The target is a nucleotidyl transferase from Eubacteriales, an AbiEii toxin of a type IV toxin-antitoxin system. Its binding site is a patch of helices and loops rich in arginine.

Target sequence, possibly a single domain: MQIDITTGDAITPKEVLYLYKKIFEEGSFGVWAYNVETVLAEKVETILRRGELNTRPRDFYDVYILTKTQSIDHSIFLDALKSTAAHRGTTHIFINISNRLAEISESEALISRWSKYTRDYRYAEAITFEDIMDSMTTLVSTV

Starting 73-residue minibinder: SRQERLYARIVSLFDQLWDAIENDAPSEVKKRLLEEIEALYEEYRRNARDEKDKRNARIVGRQIELDRGVVDQ

In silico complex, binder last:
């Protein structure tokens, strides 16, 4: 399915996620192997695993937008997070998770990459890195 | 500067390693990438003079240890 951009405005990650979801929901192929909780869990695992060296501000945006726009079953999310980490061999990310989140939240490099991202993409301009990290901290508070 | 170029290369190699982890790449691919990171890290650490470079070296060193556990599985 083609995306038609007729206004010159950049497509937001939320609009791209919606189109992606629509394509898979309408498919007769049985391709939805993921629920939203699994998608979110994989992004959260990635952010925790990559830490301060993460170069993909889009992952942070996606976590924020999913938590703000989708109904997330927390039990399913936590199970998906643990399963993702077990599959990747990264369950150590849950040891001292509060310290890991603090390191990420305070990272000059990540804050700078996010600031640049908001300058480059209009859809993200109102979202602060602090907002994202607050959402993420709440999401994993019972791990 | 050389320190900036080394750091950028290390970060780029981490991106490749993490893509390999996420995509279940062969263990040999992941081990090779980590070895490259370790070699560049040794040079970066040896030449870390200011507080920014020293902090960056600590961050990279800790990440190497975390990812070594993953790669050695």
């Amino acid at each position: 399915m083609q995306i038609d951009i007729t206004t010159g405005d950049a497509i937001t990650p939320k609009e791209v996620l919606y189109l992606y979801k629509k394509i898979f929901e309408e498919g007769s192929f049985g391709v939805w192997a993921y629920n939203v909780e699994t998608v979110l869990a994989e992004k959260v695992e990635t952010i925790l695993r990559r830490g301060e060296l993460n170069t993909r501000p889009r992952d942070f945006y996606d976590v924020y937008i999913l938590t703000k726009t989708q109904s997330i079953d927390h039990s399913i999310f936590l199970d998906a997070l643990k399963s993702t980490a077990a599959h990747r061999g990264t369950t150590h990310i849950f040891i001292n998770i509060s310290n890991r989140l603090a390191e990420i939240s305070e990272s000059e490099a990540l804050i700078s990459r996010w600031s640049k991202y908001t300058r480059d993409y209009r859809y993200a301009e109102a979202i602060t890195f602090e907002d994202i990290m607050d959402s993420m901290t709440t999401l994993v508070s019972t791990v | 500067s050389r320190q900036e170029r080394l750091y950028a290369r290390i970060v780029s190699l981490f991106d490749q390693l993490w893509d390999a982890i996420e995509n279940d790449a062969p263990s040999e691919v992941k081990k090779r990438l980590l070895e490259e990171i370790e070699a560049l890290y040794e040079e970066y650490r040896r030449n870390a003079r200011d507080e920014k470079d020293k902090r960056n070296a600590r961050i990279v060193g800790r990440q190497i240890e975390l990812d070594r556990g993953v790669v050695d599985q």

The binder's first helix faces target Arg49, Arg50 and Arg56. Its third helix runs from target Glu52 and Leu53 to the stretch from Gly89 to His92. All structures and outcomes here are computed predictions, not laboratory measurements. Each design makes swaps in the template, the best binder so far, and is compared with it.

Engagement of the target by the Asp19Gln/Glu22Gln variant is predicted to wane sharply. In the template, both first-helix acids form salt bridges with target Arg50 and Arg56, and Glu22 also pairs with Arg49. The neutral glutamines only graze the arginines, and binder Asp24 loses target His87. The missing negative charge is the likely cause.

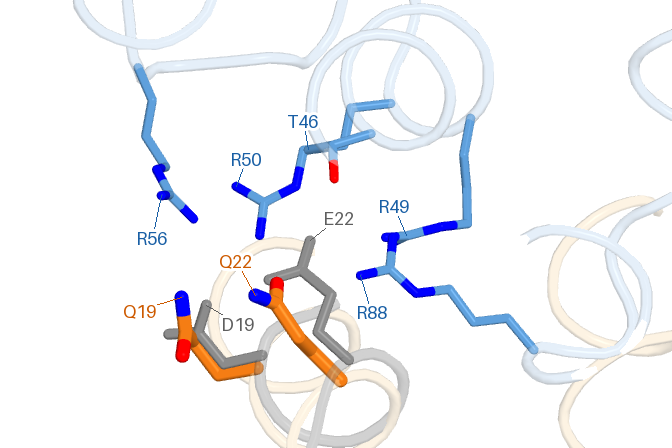
Asp19Gln/Glu22Gln beside target Arg49, Arg50, Arg56 and Arg88, with old side chains gray, new ones orange and target residues blue. Each close-up shows one of several predicted models, with close polar atoms joined by dashes; the description keeps to bonds found in a majority of the models.

For Gln63Trp/Gln73Thr, the predicted binding verdict is much worse. Gln63, on the third helix, hydrogen-bonds to target Arg100 and the Arg49 backbone while resting on Leu53. Gln73, at the binder's tip, bonds to the backbone of target Gly89. The variant has no reliable pose, perhaps because tryptophan is too bulky to take over Gln63's role.

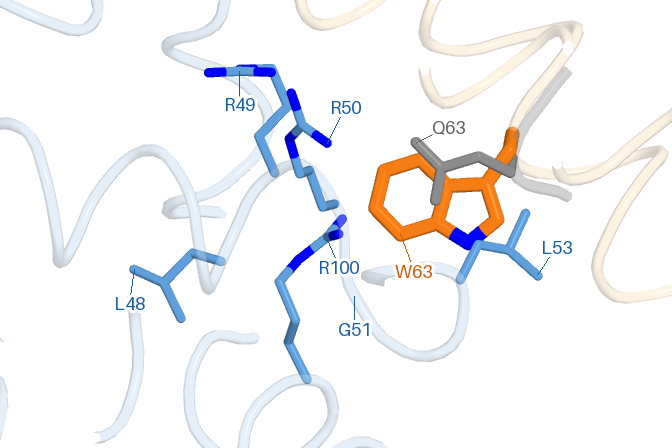
Gln63Trp with target Arg49, Arg50, Leu53 and Arg100.

Glu22Lys/Arg55Ile greatly weakens predicted binding. No dependable pose emerges. Lysine would bring positive charge to the target's arginines, and isoleucine cannot form the salt bridge that third-helix Arg55 makes with target Glu52.

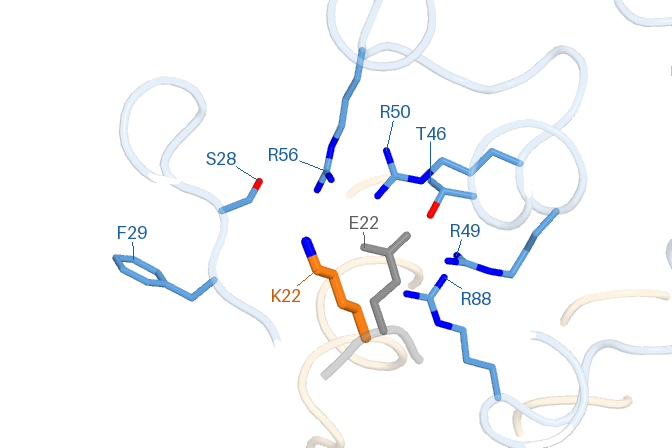
Glu22Lys with target Arg49, Arg50, Arg56 and Arg88.

If Tyr7Val/Phe14Trp/Val60Leu is made, the binder is expected to bind much worse. All three original residues rest against target Leu53. Trp14 and Leu60 still do, but Val7 has no stable contact. Lost cover at position 7 or crowding by the larger side chains could be responsible; the contacts do not settle it.

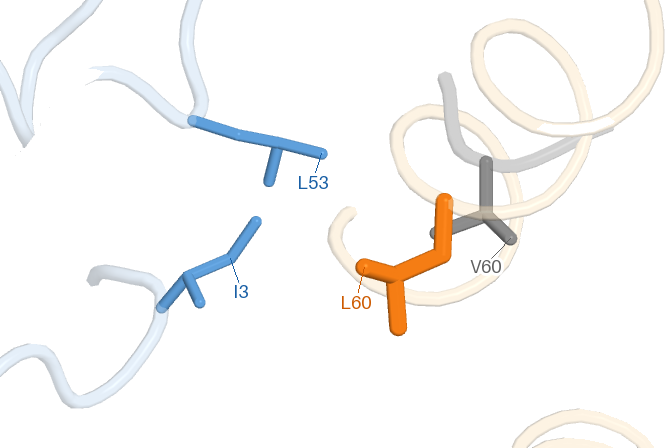
Val60Leu with target Ile3 and Leu53.

Val11Pro/Ile21Val/Glu22Lys lowers predicted affinity substantially. First-helix Val11 and Ile21 only brush the target, as do their replacements. Lys22 loses the glutamate's salt bridges, and binder Asp19 lets go of target Arg56. Charge reversal probably hurts, and proline may also distort the helix.

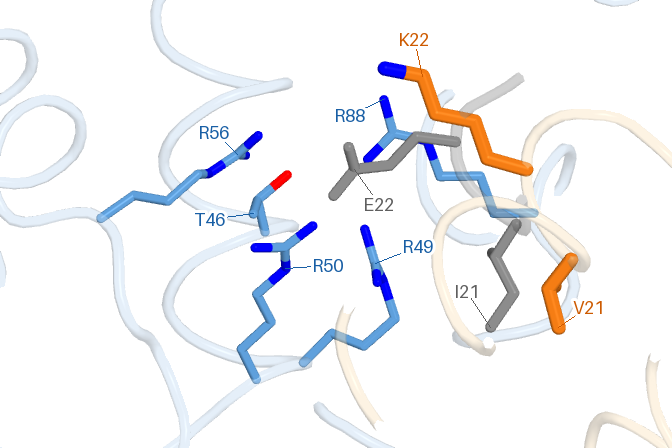
Ile21Val and Glu22Lys with target Arg49, Arg50, Arg56 and Arg88.

With Val11Tyr/Glu22Asn, modelled engagement falls steeply. Tyr11 gains packing against target Leu53, Thr55 and Arg113, and Asn22 hydrogen-bonds to target Arg49 and Arg88. These contacts apparently cannot make up for the lost salt bridges of Glu22 and the one between binder Asp19 and target Arg50.

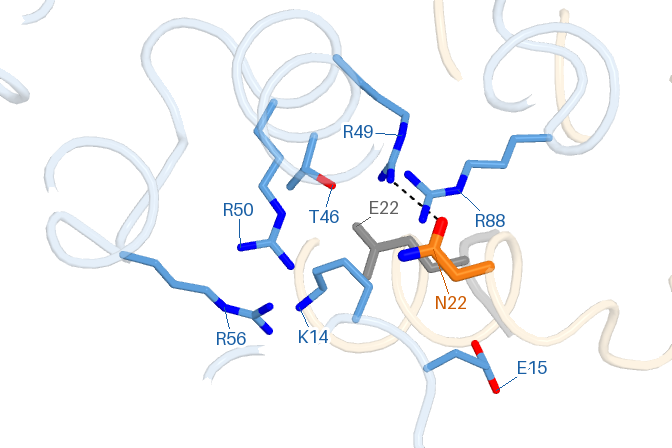
Glu22Asn with target Arg49, Arg50, Arg56 and Arg88.

The computed verdict on Glu22Leu/Val60Ile is worse binding. Leu22 keeps the packing against target Arg88 but cannot pair with a charge, and Ile60 all but loses target Leu53. The drop is milder than the earlier ones, possibly because leucine suits a helix and can lie along an arginine's hydrocarbon stem.

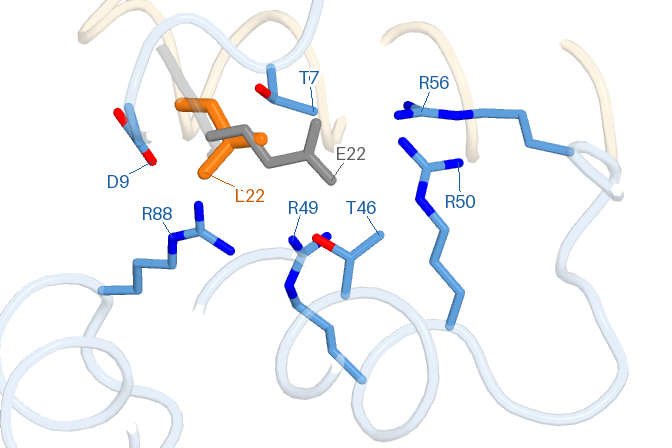
Glu22Leu with target Arg49, Arg50, Arg56 and Arg88.

Tyr7Met/Gln63Asp is predicted to weaken binding severely. The variant has no trustworthy pose. Methionine replaces a ring that lies on target Leu53. Aspartate is shorter than Gln63 and cannot donate a hydrogen bond to the backbone of target Arg49, so an acid may not suit this spot despite the nearby arginines.

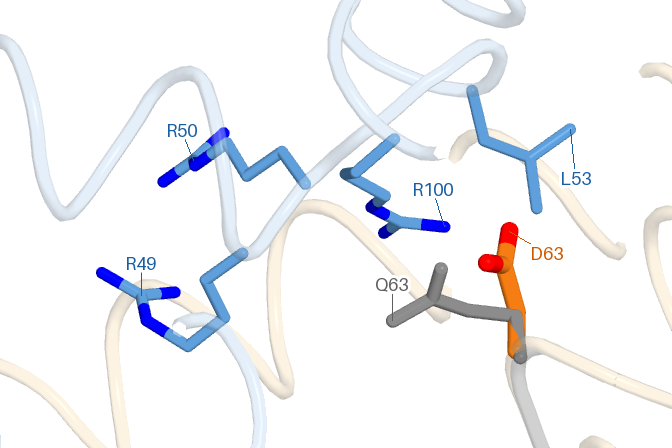
Gln63Asp, laid onto the template's pose, with target Arg49, Arg50, Leu53 and Arg100.

With Glu22Asp/Gln63Phe/Val70Leu, the binder is expected to hold the target far less well. Its placement is again uncertain. Asp22 keeps the charge with less reach, Phe63 cannot make the glutamine's hydrogen bonds, and Leu70 enlarges a third-helix residue that sits on target Thr90. Their separate effects are unknown.

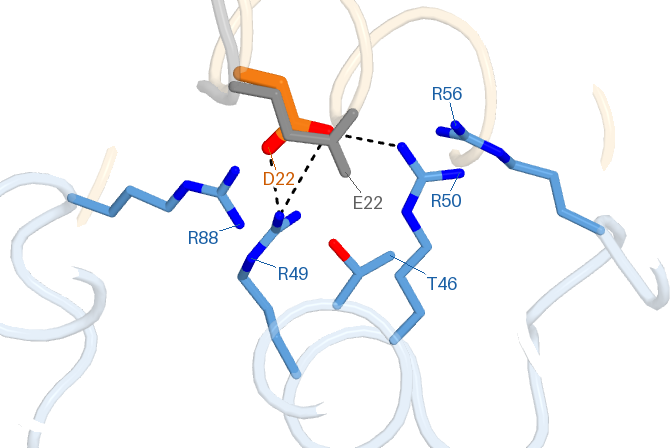
Glu22Asp with target Arg49, Arg50, Arg56 and Arg88.

Predicted affinity is much lower for Tyr7Gln/Phe14Tyr/Asp19Asn. Tyr14 preserves the packing on target Leu53, but Gln7 loses it. Asn19 has nearly the shape of aspartate yet hardly meets target Arg50 and Arg56, suggesting that those contacts depend on charge.

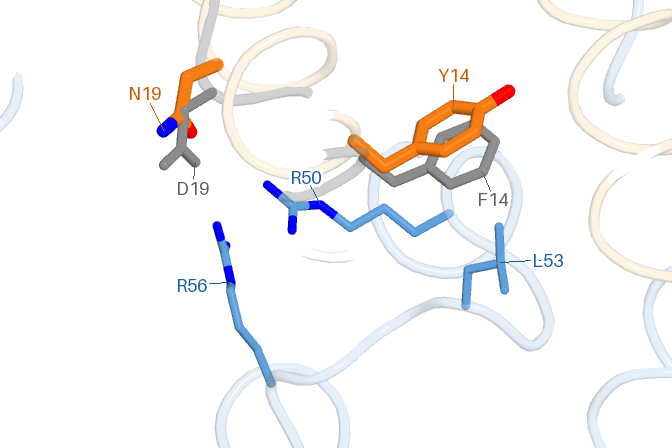
Phe14Tyr and Asp19Asn with target Arg50, Leu53 and Arg56.

Engagement by the Asp15Glu/Glu22Thr/Arg55Tyr variant drops heavily in the prediction. On the first helix, Glu15 keeps the aspartate's hydrogen bond to target Thr55 but loses its salt bridge to Arg50. Thr22 and Tyr55 offer only hydrogen bonds, to target Arg49 and Glu52 respectively. Binder Arg62 gains a salt bridge to Glu52, which seems too little to offset the lost charge pairs.

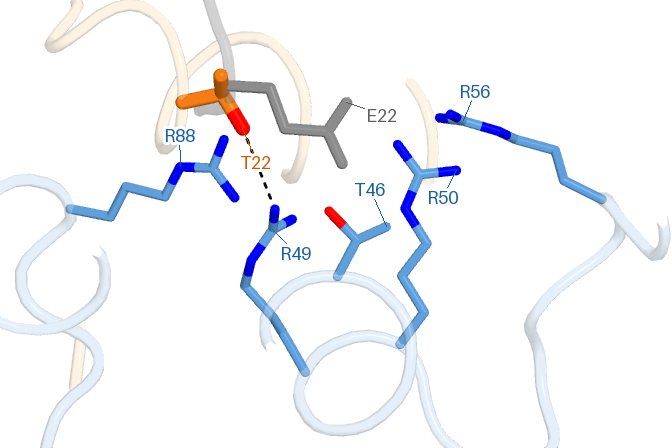
Glu22Thr with target Arg49, Arg50, Arg56 and Arg88.

For Trp18Gly/Leu66Phe, the predicted verdict is improved binding. Third-helix Leu66 packs only against target His92, whereas Phe66 also reaches Arg49, Ile93 and Arg100 and makes a backbone hydrogen bond with His92. Gly18 gives up the tryptophan's packing on target Arg50 and Leu53. Nearby, binder Ile21 settles against target Arg49 and Arg88, and Glu22 gains a hydrogen bond to target Thr46. Binder Arg55 and Val60 lose their contacts.

The new ring may fill a hollow while removing tryptophan lets the first helix sit closer, though neither swap is tested alone. This design becomes the template.

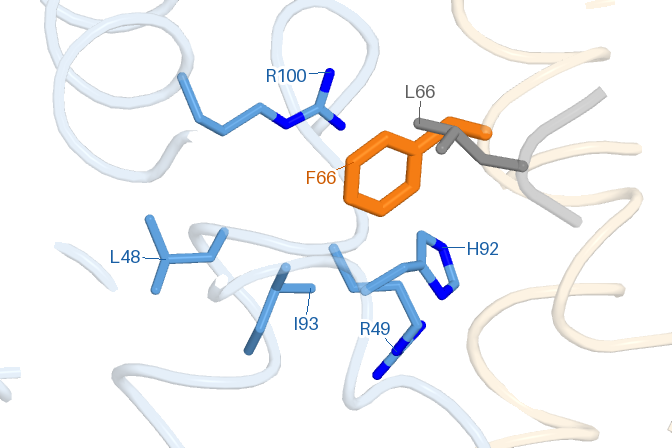
Leu66Phe with target Arg49, His92, Ile93 and Arg100.

Gly18Gln/Ile59Tyr/Gln63Tyr sharply weakens computed binding. No convincing pose is found. Gln18 restores bulk to the first helix, and Tyr59 enlarges a third-helix residue lying on target Glu52 and Leu53. Tyr63 is a plausible culprit, since the other designs with an aromatic ring there also lack a clear pose.

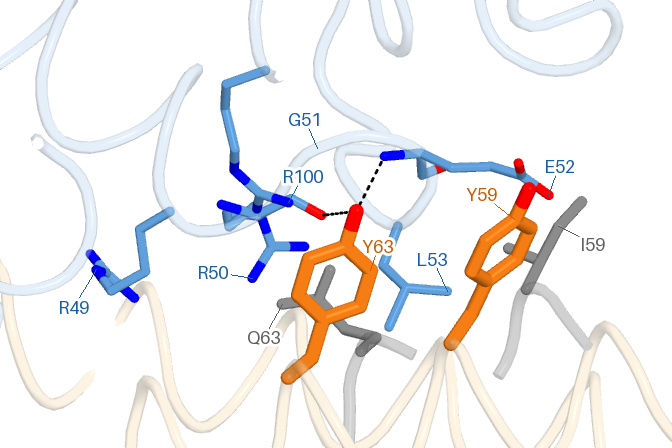
Ile59Tyr and Gln63Tyr with target Arg49, Glu52, Leu53 and Arg100.

If Arg62Lys/Gly69Pro/Val70Thr is made, the binder is predicted to bind better. All three positions are on the third helix. Arg62 pairs with target Glu52 in the current template, while Lys62 pairs with Glu103. Pro69 rests on target His92, which glycine scarcely reaches. Thr70 keeps valine's contact with target Thr90 and adds packing and a hydrogen bond to the backbone of Gly89.

Threonine plausibly suits this loop because it combines valine's shape with a hydroxyl, but the gain belongs to the swaps as a set. All three carry forward into the new template.

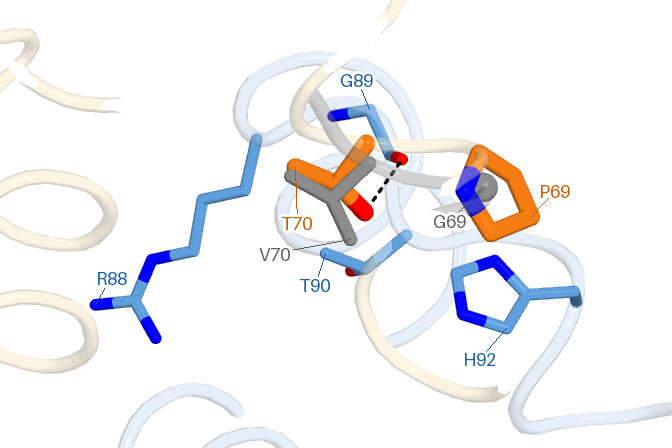
Gly69Pro and Val70Thr with target Arg88, Gly89, Thr90 and His92.

Gln63Asn/Thr70Gln/Gln73Arg brings a large loss of predicted affinity. The shorter Asn63 still touches target Leu53, but bonds to the Arg50 backbone in place of Arg49 and misses Arg100. Gln70 packs without bonding to target Gly89, and Arg73 has no lasting contact. These hydrogen bonds appear to need side chains of the right length.

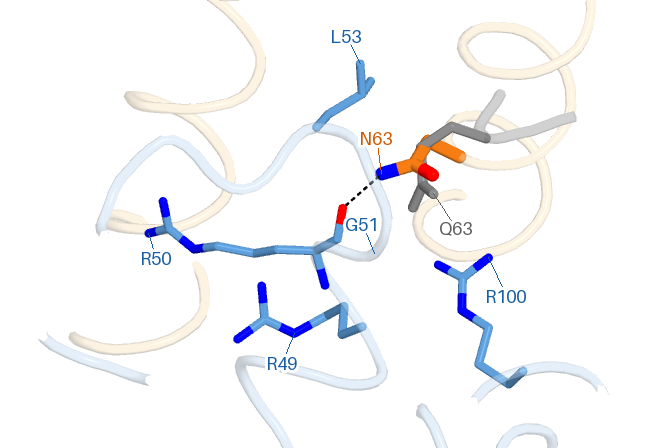
Gln63Asn with target Arg49, Arg50, Leu53 and Arg100.

Modelled engagement by the Ile59Tyr/Phe66Leu variant stays about the same. Tyr59 keeps the packing on target Glu52 and Leu53 and adds hydrogen bonds to Arg100 and the Glu52 backbone. Binder Arg55 also regains its salt bridge to Glu52. Leu66 retains target Ile93 and the backbone bond with His92, but loses the ring's wider packing. Gains and losses may cancel, and the template is kept.

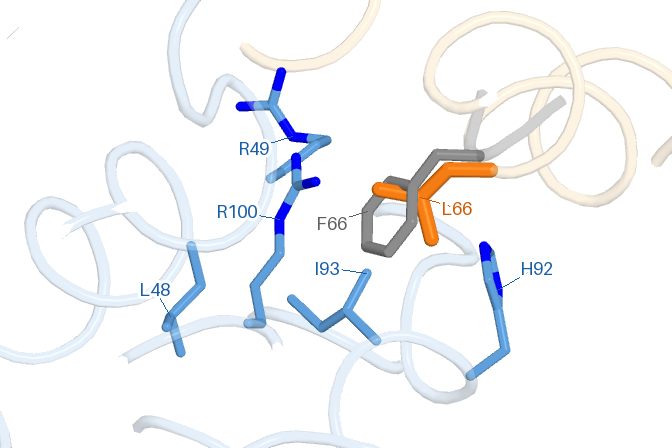
Phe66Leu with target Arg49, His92, Ile93 and Arg100.

The best design overall carries Trp18Gly/Arg62Lys/Leu66Phe/Gly69Pro/Val70Thr. It is predicted to bind far better than the starting binder, with a confidently modelled interface.

Final sequence: SRQERLYARIVSLFDQLGDAIENDAPSEVKKRLLEEIEALYEEYRRNARDEKDKRNARIVGKQIEFDRPTVDQ

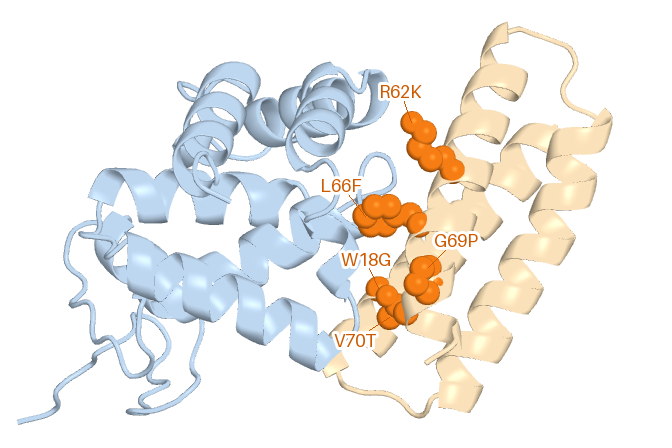
The final complex, with the target pale blue, the binder pale orange and the side chains that differ from the start as orange spheres.

Against this target, the predictions favor acids on the first helix: Asp15, Asp19 and Glu22, facing the target's cluster of Arg49, Arg50 and Arg56. On the third helix they favor Gln63, whose amide spans target Arg100 and the Arg49 backbone. Binder Phe14 and Ile59 provide hydrophobic cover for target Leu53. The favored combinations put glycine at 18 with phenylalanine at 66 by target His92 and Ile93, and lysine at 62 by target Glu103 with proline at 69 and threonine at 70. Thr70 and Gln73 supply hydrogen bonds to the backbone of target Gly89. Tyr59 with Leu66 is a comparable alternative.

The predictions disfavor designs that neutralize or reverse the first-helix acids, put a ring or a shorter side chain at 63, or replace Tyr7 or Gln73. Because every swap comes with others, these preferences are inferences, strongest at positions 22 and 63, where many different replacements accompany weaker predicted binding.